# Nanobody substitutions at the interface with a Caudoviricetes DNA binding protein

The target was a DNA binding protein from unclassified Caudoviricetes.

Target sequence: MSEQTPYPQNRRLADARDDILTVHEFLDWCESQDIVLATPDDRDRLVKISEDTVTLVERSFGIDSAAVEAERRAMLESLRRPA

Starting nanobody (VHH), numbered sequentially: EVQLLESGGGLVQPGGSLRLSCAASGRISYDQNLGWFRQAPGKGREFVATISWSSGNPYYGDSVKGRFTISRDNSKNTAYLQMNSLRAEDTAVYYCAAIDFDVDDSDDLEDNIYWGQGTQVTVSS

The two are predicted to dock like this:
Amino acid sequence: MSEQTPYPQNRRLADARDDILTVHEFLDWCESQDIVLATPDDRDRLVKISEDTVTLVERSFGIDSAAVEAERRAMLESLRRPA
Amino acid sequence: EVQLLESGGGLVQPGGSLRLSCAASGRISYDQNLGWFRQAPGKGREFVATISWSSGNPYYGDSVKGRFTISRDNSKNTAYLQMNSLRAEDTAVYYCAAIDFDVDDSDDLEDNIYWGQGTQVTVSS
Repeated sequence: MSEQTPYPQNRRLADARDDILTVHEFLDWCESQDIVLATPDDRDRLVKISEDTVTLVERSFGIDSAAVEAERRAMLESLRRPA
Repeated sequence: EVQLLESGGGLVQPGGSLRLSCAASGRISYDQNLGWFRQAPGKGREFVATISWSSGNPYYGDSVKGRFTISRDNSKNTAYLQMNSLRAEDTAVYYCAAIDFDVDDSDDLEDNIYWGQGTQVTVSS
């Protein structure tokens, strides 16, 4: 394993892949039980989160979803060059 | 292990449209993309479009941006490529691809692509 990688966020995602899937399975189970994620608003009322679940879970693992997408775009661009 | 089956190719006139389908026979992982590459006679394989299975975010090659649209239907385990405003230079064998971005260190992404058998698209008068 290299200490330096050009795609560090993609590496983090790949390394956490199985754990992330397990968290998604738990969240799916929560949904089936009418259990939702919520945070307090300015008046201390609980409001269901509006953040996309994929982005939320990745963020909890220290992963920036936008950075992953940018890195994957760069990986795909490298395939096009050799042609 | 995933197997990919493309369909929807054929002969079409310039300016016409086609829709390609790629049905996966196995599970598409959270961190994978489905996409298309194409190969015209006598040249190398060219990236066309990809879609993130988890987020649905698309990405297009420059030569097709604005004319092609990639989408997915999770319930059918299928990705679609809508090709509009077709030109003669779009003539190629189109390969569906499952792209696994779990590449280690210096590994080439090309080694982590699972290819379909290809479908011919011909744009001719």

All structures and effects came from comparing computed models, and none was measured.

## CDR3 and CDR2 against the target helices

The first variant carried F101V in CDR3, with the starting design as its template. Binder F101 lay against target R72, M75 and L76 and formed a backbone hydrogen bond with N10. The variant was predicted to bind far more weakly and was discarded. It could not be placed reliably on the target, so its contacts were unknown, but valine was probably too small to replace the ring.

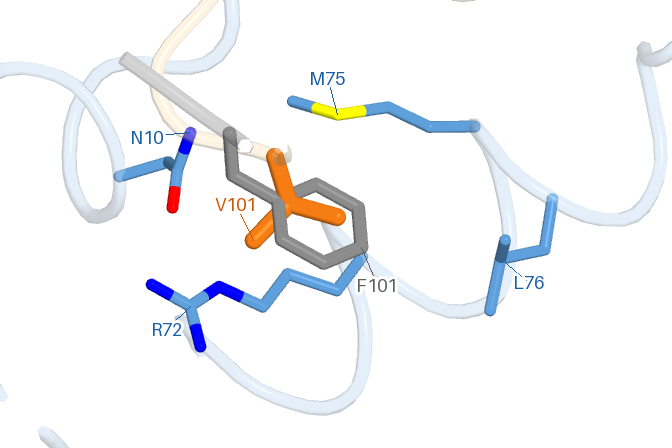
F101V with target N10, R72, M75 and L76, showing the old side chain in gray, the new one in orange and target residues in blue. Each close-up shows one of several predicted models, with close polar atoms joined by dashes; the text counts only contacts that most of the models share.

S54G removed a CDR2 side chain that only grazed target V54. Predicted binding became tighter, and this variant became the template. G54 remained marginal, but binder S106 gained contact with target M75 and a hydrogen bond to S78. Binder Y59 lost packing against target L76 and E77, and binder D62 lost its salt bridge to target R80. Glycine's flexibility may have let the nanobody settle differently.

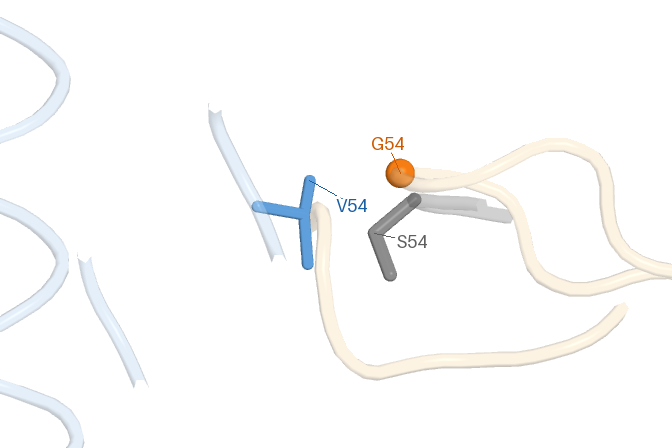
S54G beside target V54.

E110L replaced a CDR3 glutamate that rested on target L79. Predicted binding was essentially unchanged, and the template was kept. Leucine met the same target residue, suggesting that a more hydrophobic partner for L79 was not enough alone.

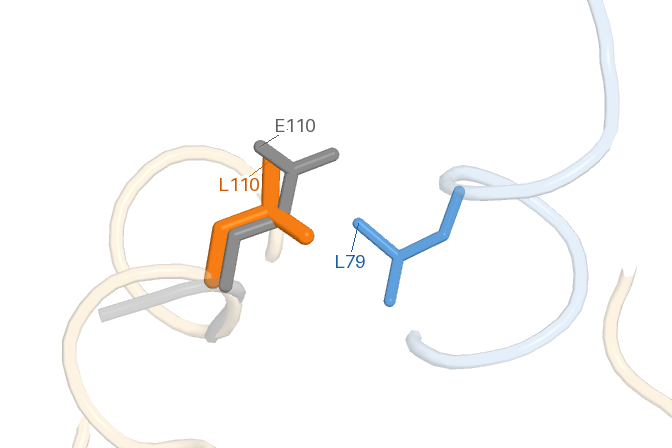
E110L beside target L79.

## The target's R11 and R17 patch

D102R and S106H were introduced together. Binder D102 formed salt bridges with target R11 and R17 and touched A14, while binder S106 contacted target Y7 and M75 and hydrogen-bonded to S78. The pair was predicted to bind more weakly and was dropped. R102 still reached target A14 and R17 but put a positive charge beside the latter, and H106 had no stable partner. Binder D100 and D104 also lost their salt bridges. Repulsion was a plausible cause, although the lost S106 contacts could have contributed.

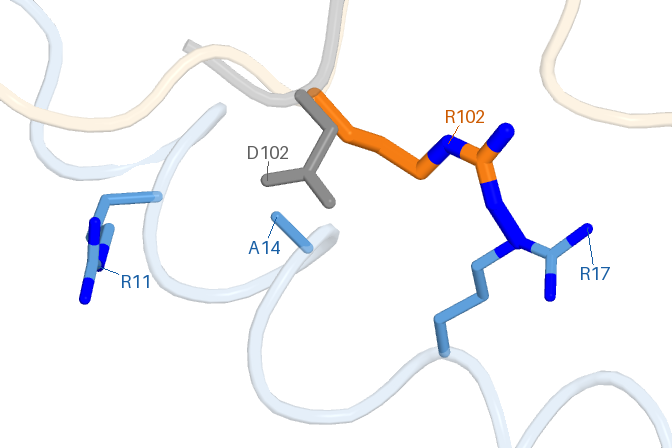
D102R with target R11, A14 and R17.

The next variant combined D31N, D102Y and V103D. Binder D31, in CDR1, had a salt bridge to target R17 and a backbone hydrogen bond to R72. Binder D102 paired with target R11 and R17, and binder V103 made a backbone hydrogen bond to R11. Much weaker binding was predicted, so the template stood. N31 scarcely reached target R17, Y102 retained only A14, and D103 made no lasting contact. Removing both aspartates from the arginine patch probably hurt, but no substitution was isolated.

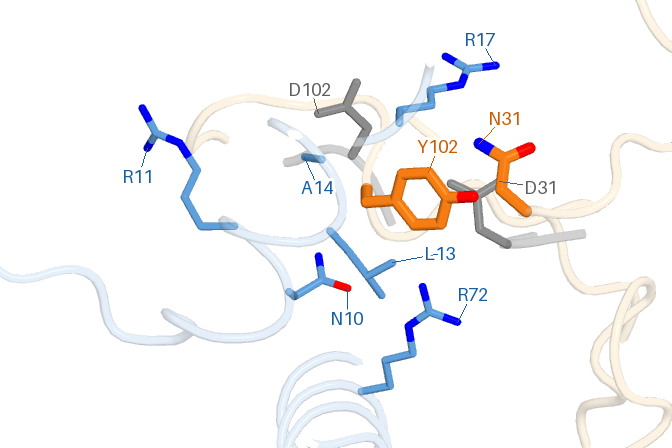
D102Y and D31N with target N10, R11, L13, A14, R17 and R72.

## The surface around target Y7, M75 and L79

S55T and S106P changed two binder serines, the first touching target V54 and the second contacting Y7, M75 and S78. The variant was predicted to bind about as tightly as the template and was not adopted. T55 stayed against target V54, and P106 kept Y7 and M75 but lacked the hydrogen bond to S78. That bond appeared dispensable, or its loss was offset elsewhere.

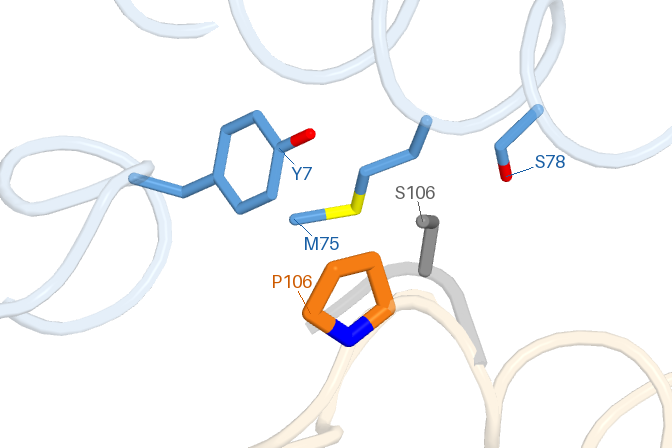
S106P with target Y7, M75 and S78.

S106P was then paired with E110L, altering the serine beside target Y7, M75 and S78 and the glutamate on L79. This combination was predicted to bind more tightly and became the template. P106 fitted against target Y7, M75 and S78, L110 lay on L79, and binder Y59 regained target L76. Binder F101 and L109 lost contact with target M75, and binder V103 lost its bond to target R11. The nonpolar replacements may have suited this largely hydrophobic surface jointly, since neither had brought a gain in its earlier variant.

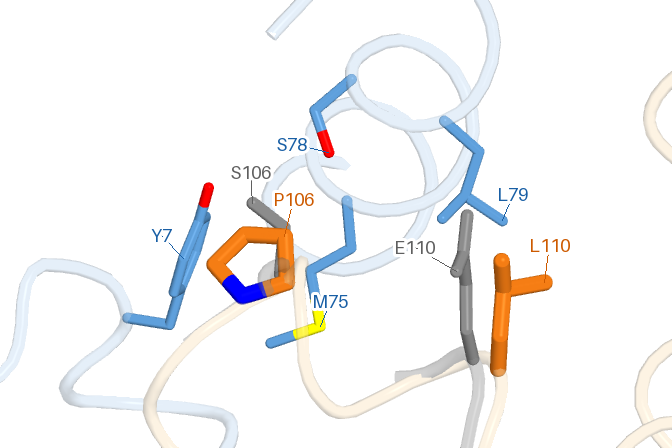
S106P and E110L with target Y7, M75, S78 and L79.

## Loops around target R17 and R73

D31F, Y59P and P106A altered all three CDRs. Binder D31 touched target L13, paired with R17 and bonded through its backbone to R72. Binder Y59 contacted target R73, L76 and E77, and binder P106 covered target Y7, M75 and S78. Predicted binding weakened, and the variant was set aside. F31 spread across target L13, R17, I20 and L21 without a salt bridge, while P59 kept only R73 and A106 only M75. The added hydrophobic contact apparently could not repay the combined losses.

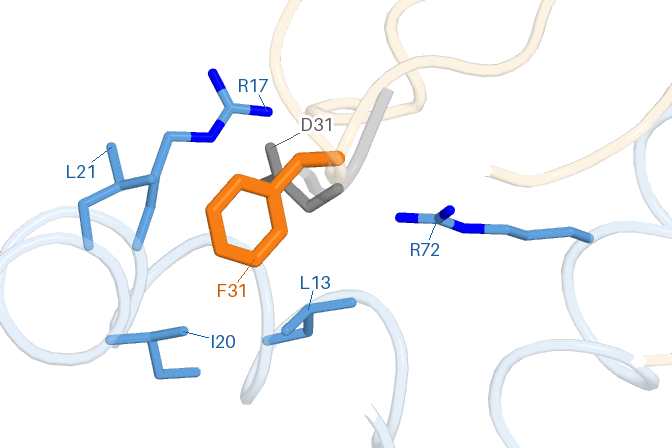
D31F with target L13, R17, I20, L21 and R72.

D100Q neutralized a CDR3 aspartate that formed a salt bridge with target R17. This single substitution was predicted to bind more weakly and was rejected. Glutamine only brushed R17, and a new hydrogen bond from binder S29 to that arginine did not compensate. The negative charge at position 100 therefore seemed to matter.

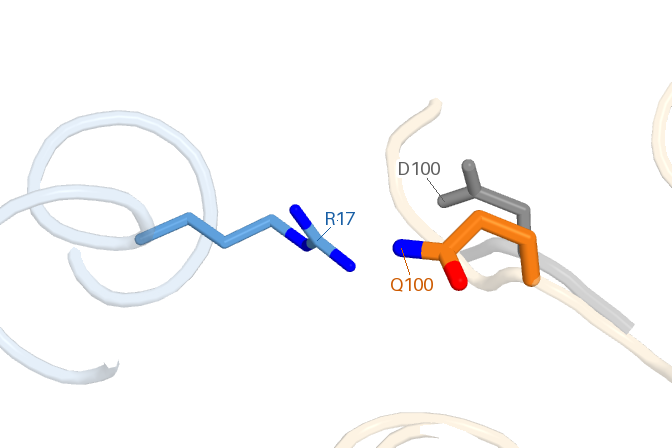
D100Q beside target R17.

N57S and D100T changed a CDR2 asparagine at the fringe of target E69 and the same partner of target R17. The prediction was for weaker binding, leaving the template in place. S57 gained hydrogen bonds to target E69 and R73, whereas T100 had no persistent contact. Given the D100Q result, the missing salt bridge probably outweighed any benefit from those bonds.

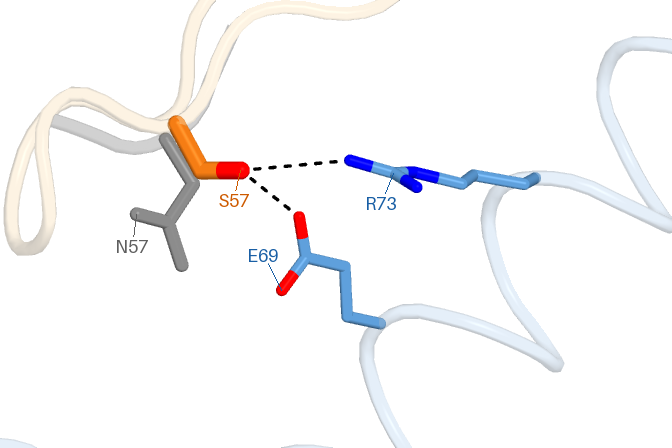
N57S with target E69 and R73.

## CDR3 beside target M75 and L79

V103L enlarged a binder side chain that, in this template, touched target M75. The variant was expected to bind more weakly and was not retained. L103 made a backbone hydrogen bond to target R11 instead. Target M75 regained binder F101 and L109 but lost P106, and binder D102 recovered a salt bridge to target R17. These mixed changes did not clearly explain the result.

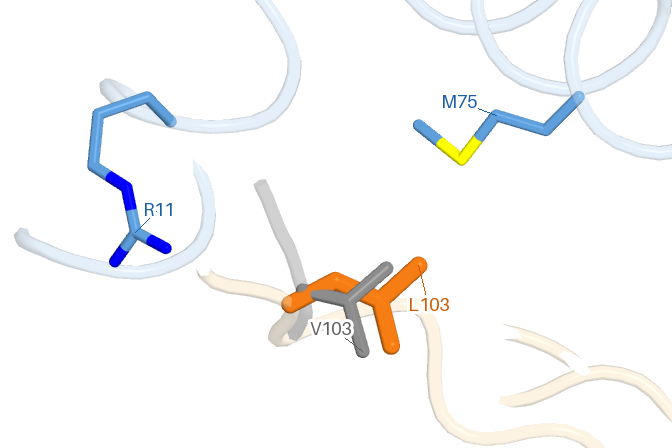
V103L with target R11 and M75.

L109P replaced a binder leucine lying against target L79. Predicted binding was far weaker, and leucine was kept. P109 contacted target Y7 and M75 instead, while binder D100 and D102 lost their salt bridges and F101 lost its backbone bond to target N10. Proline restricts the backbone, and here it probably distorted CDR3, although the same loop had accepted it at position 106.

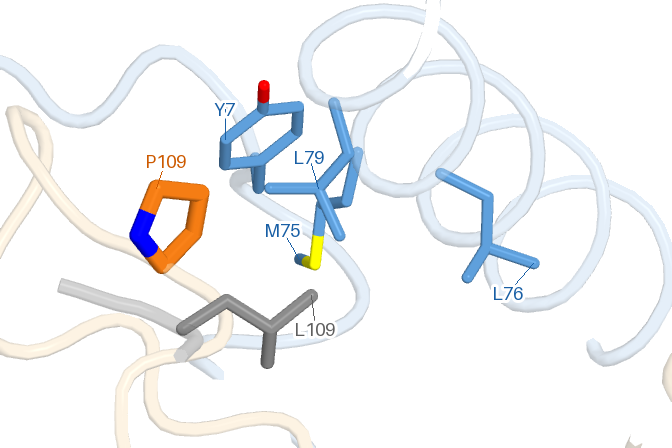
L109P with target Y7, M75, L76 and L79.

## CDR1 and neighboring loops near target R17, L21 and H24

Q32M altered a CDR1 glutamine that made only glancing contact with target R17. No appreciable change in binding was predicted, and the template stayed. Methionine found no consistent partner, suggesting that this position contributed little to the interface.

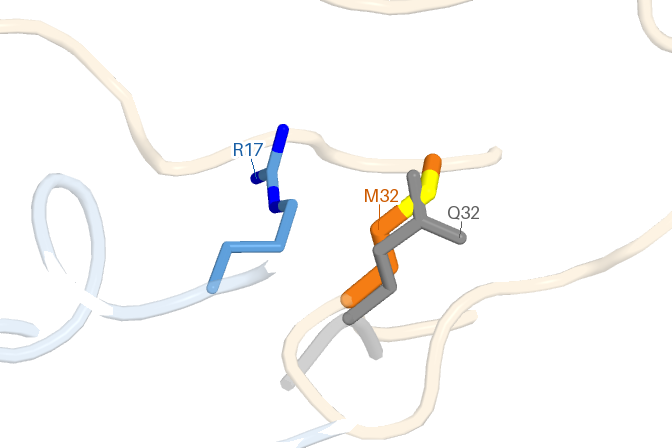
Q32M near target R17.

G54Y and D100P replaced the binder glycine near target V54 and the aspartate paired with target R17. The variant was modelled as binding more weakly and was discarded. Y54 reached target L21, and binder Y30 gained contacts with target R17 and E58, but P100 made no stable contact. Loss of the salt bridge again offered an explanation, although the proline's rigidity or the removal of glycine could also have mattered.

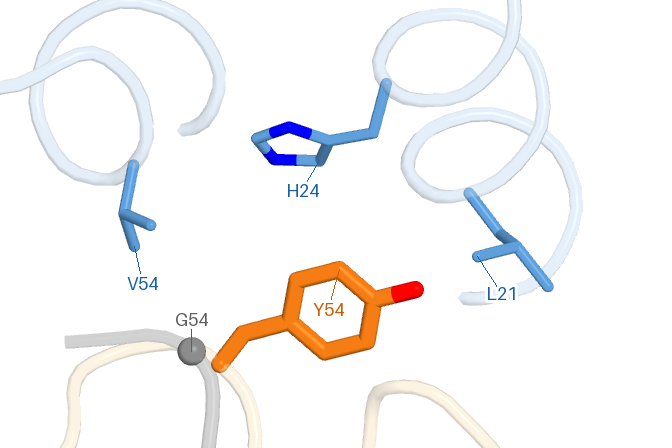
G54Y with target L21, H24 and V54.

D31N was next combined with F101Y. Binder D31 engaged target L13, R17 and R72, and binder F101 contacted target N10, R72 and L76. Weaker binding was predicted, and neither substitution was kept. N31 touched R17 but lost the salt bridge and the backbone bond to R72. Y101 retained N10 and R72 and met target M75 in place of L76. Either the lost charge or a hydroxyl on a hydrophobic surface could have been responsible.

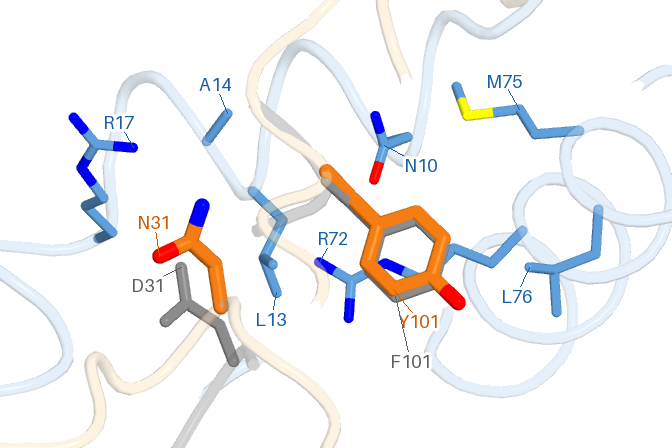
D31N and F101Y with target N10, L13, A14, R17, R72, M75 and L76.

Another variant carried Y30L, S55T and D107K. Binder Y30 rested on target L21 and H24, binder S55 skimmed target V54 and E69, and binder D107 had no regular partner. It was predicted to bind more tightly and became the template. L30 kept only H24, T55 sat more firmly against V54, and K107 remained unengaged. Binder F101 regained target M75, while framework F37 lost target L79. Threonine's extra methyl group may have helped, but the earlier variant containing S55T had shown no gain, and the contacts did not single out a cause.

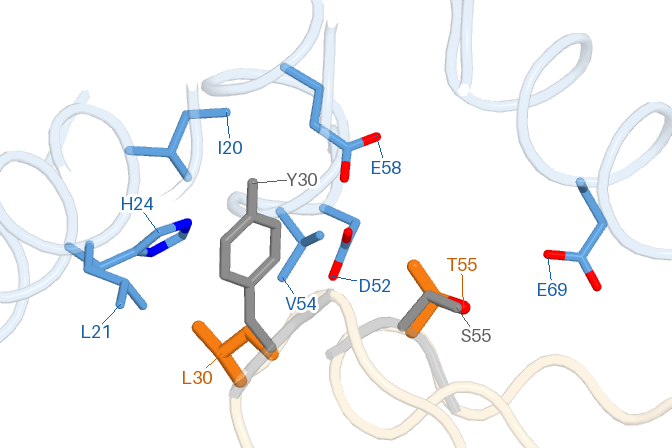
Y30L and S55T with target I20, L21, H24, D52, V54, E58 and E69.

## Aromatic side chains near target N10, R73 and L76

Y59W and D102F were tested together. Binder Y59 lay against target R73 and L76 and hydrogen-bonded to E77, while binder D102 paired with target R11 and touched A14. Predicted binding remained about the same, so the template was unchanged. W59 kept only R73, whereas F102 lay across target N10, L13, A14 and R17, and binder N57 gained a hydrogen bond to target E69. Broader packing may have balanced the lost polar interactions.

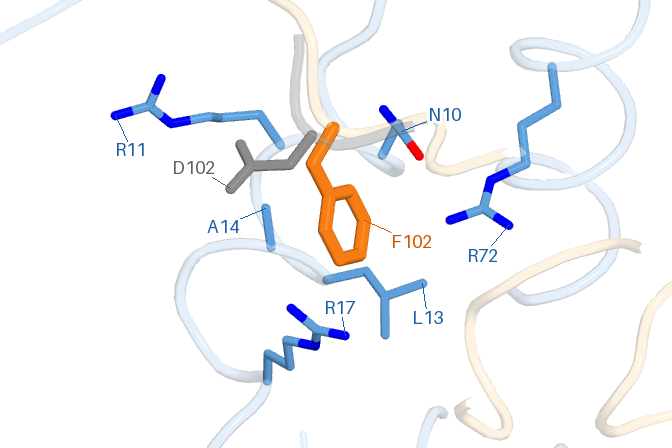
D102F with target N10, R11, L13, A14, R17 and R72.

Y59F and F101I removed the binder hydroxyl available to target E77 and the ring that lay on target R72, M75 and L76. This variant was predicted to bind far more weakly and was dropped. Its modelled placement was too uncertain to assign contacts. The resemblance to F101V pointed to loss of the ring at position 101, although Y59F was not tested alone.

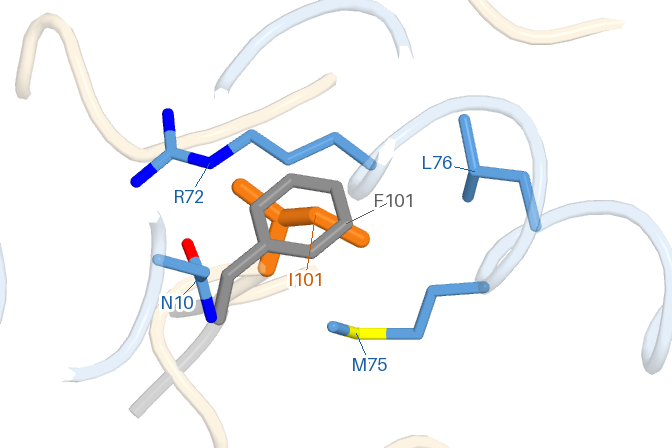
F101I with target N10, R72, M75 and L76.

## The whole interface

The best design carried Y30L, S54G, S55T, S106P, D107K and E110L. It was predicted to bind far more tightly than the starting nanobody, with a confidently modelled interface.

Final sequence: EVQLLESGGGLVQPGGSLRLSCAASGRISLDQNLGWFRQAPGKGREFVATISWGTGNPYYGDSVKGRFTISRDNSKNTAYLQMNSLRAEDTAVYYCAAIDFDVDDPKDLLDNIYWGQGTQVTVSS

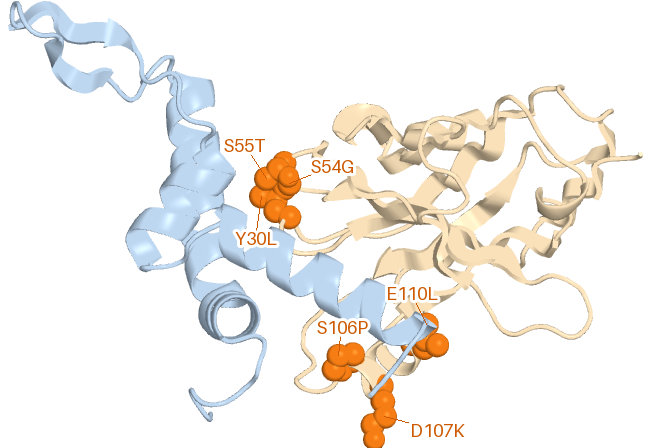
The final complex, with the target in pale blue, the binder in pale orange and side chains that differ from the start as orange spheres.

The predictions favored a binder with an aromatic anchor beside an acidic cluster. Phenylalanine at binder position 101 covered target R72, M75 and L76, and every variant replacing it fared worse. Binder D31 and D100 paired with target R17, and binder D102 and D104 with target R11. The case for a negative charge was clearest at 100. Position 31 was changed only in combinations, all unfavorable, while 102 accepted phenylalanine alongside Y59W.

Around this core, the predictions favored glycine at binder position 54, and proline at 106 together with leucine at 110 against target Y7, M75, S78 and L79. Binder Y59 was retained against target R73, L76 and E77, and binder L30, T55 and K107 were supported only as a set. The changes to avoid were small branched side chains at 101, proline at 109, leucine at 103, loss of the acidic partners of target R17 and, probably, a positive charge at 102. New contacts elsewhere did not rescue predicted binding in any variant that gave up D31 or D100.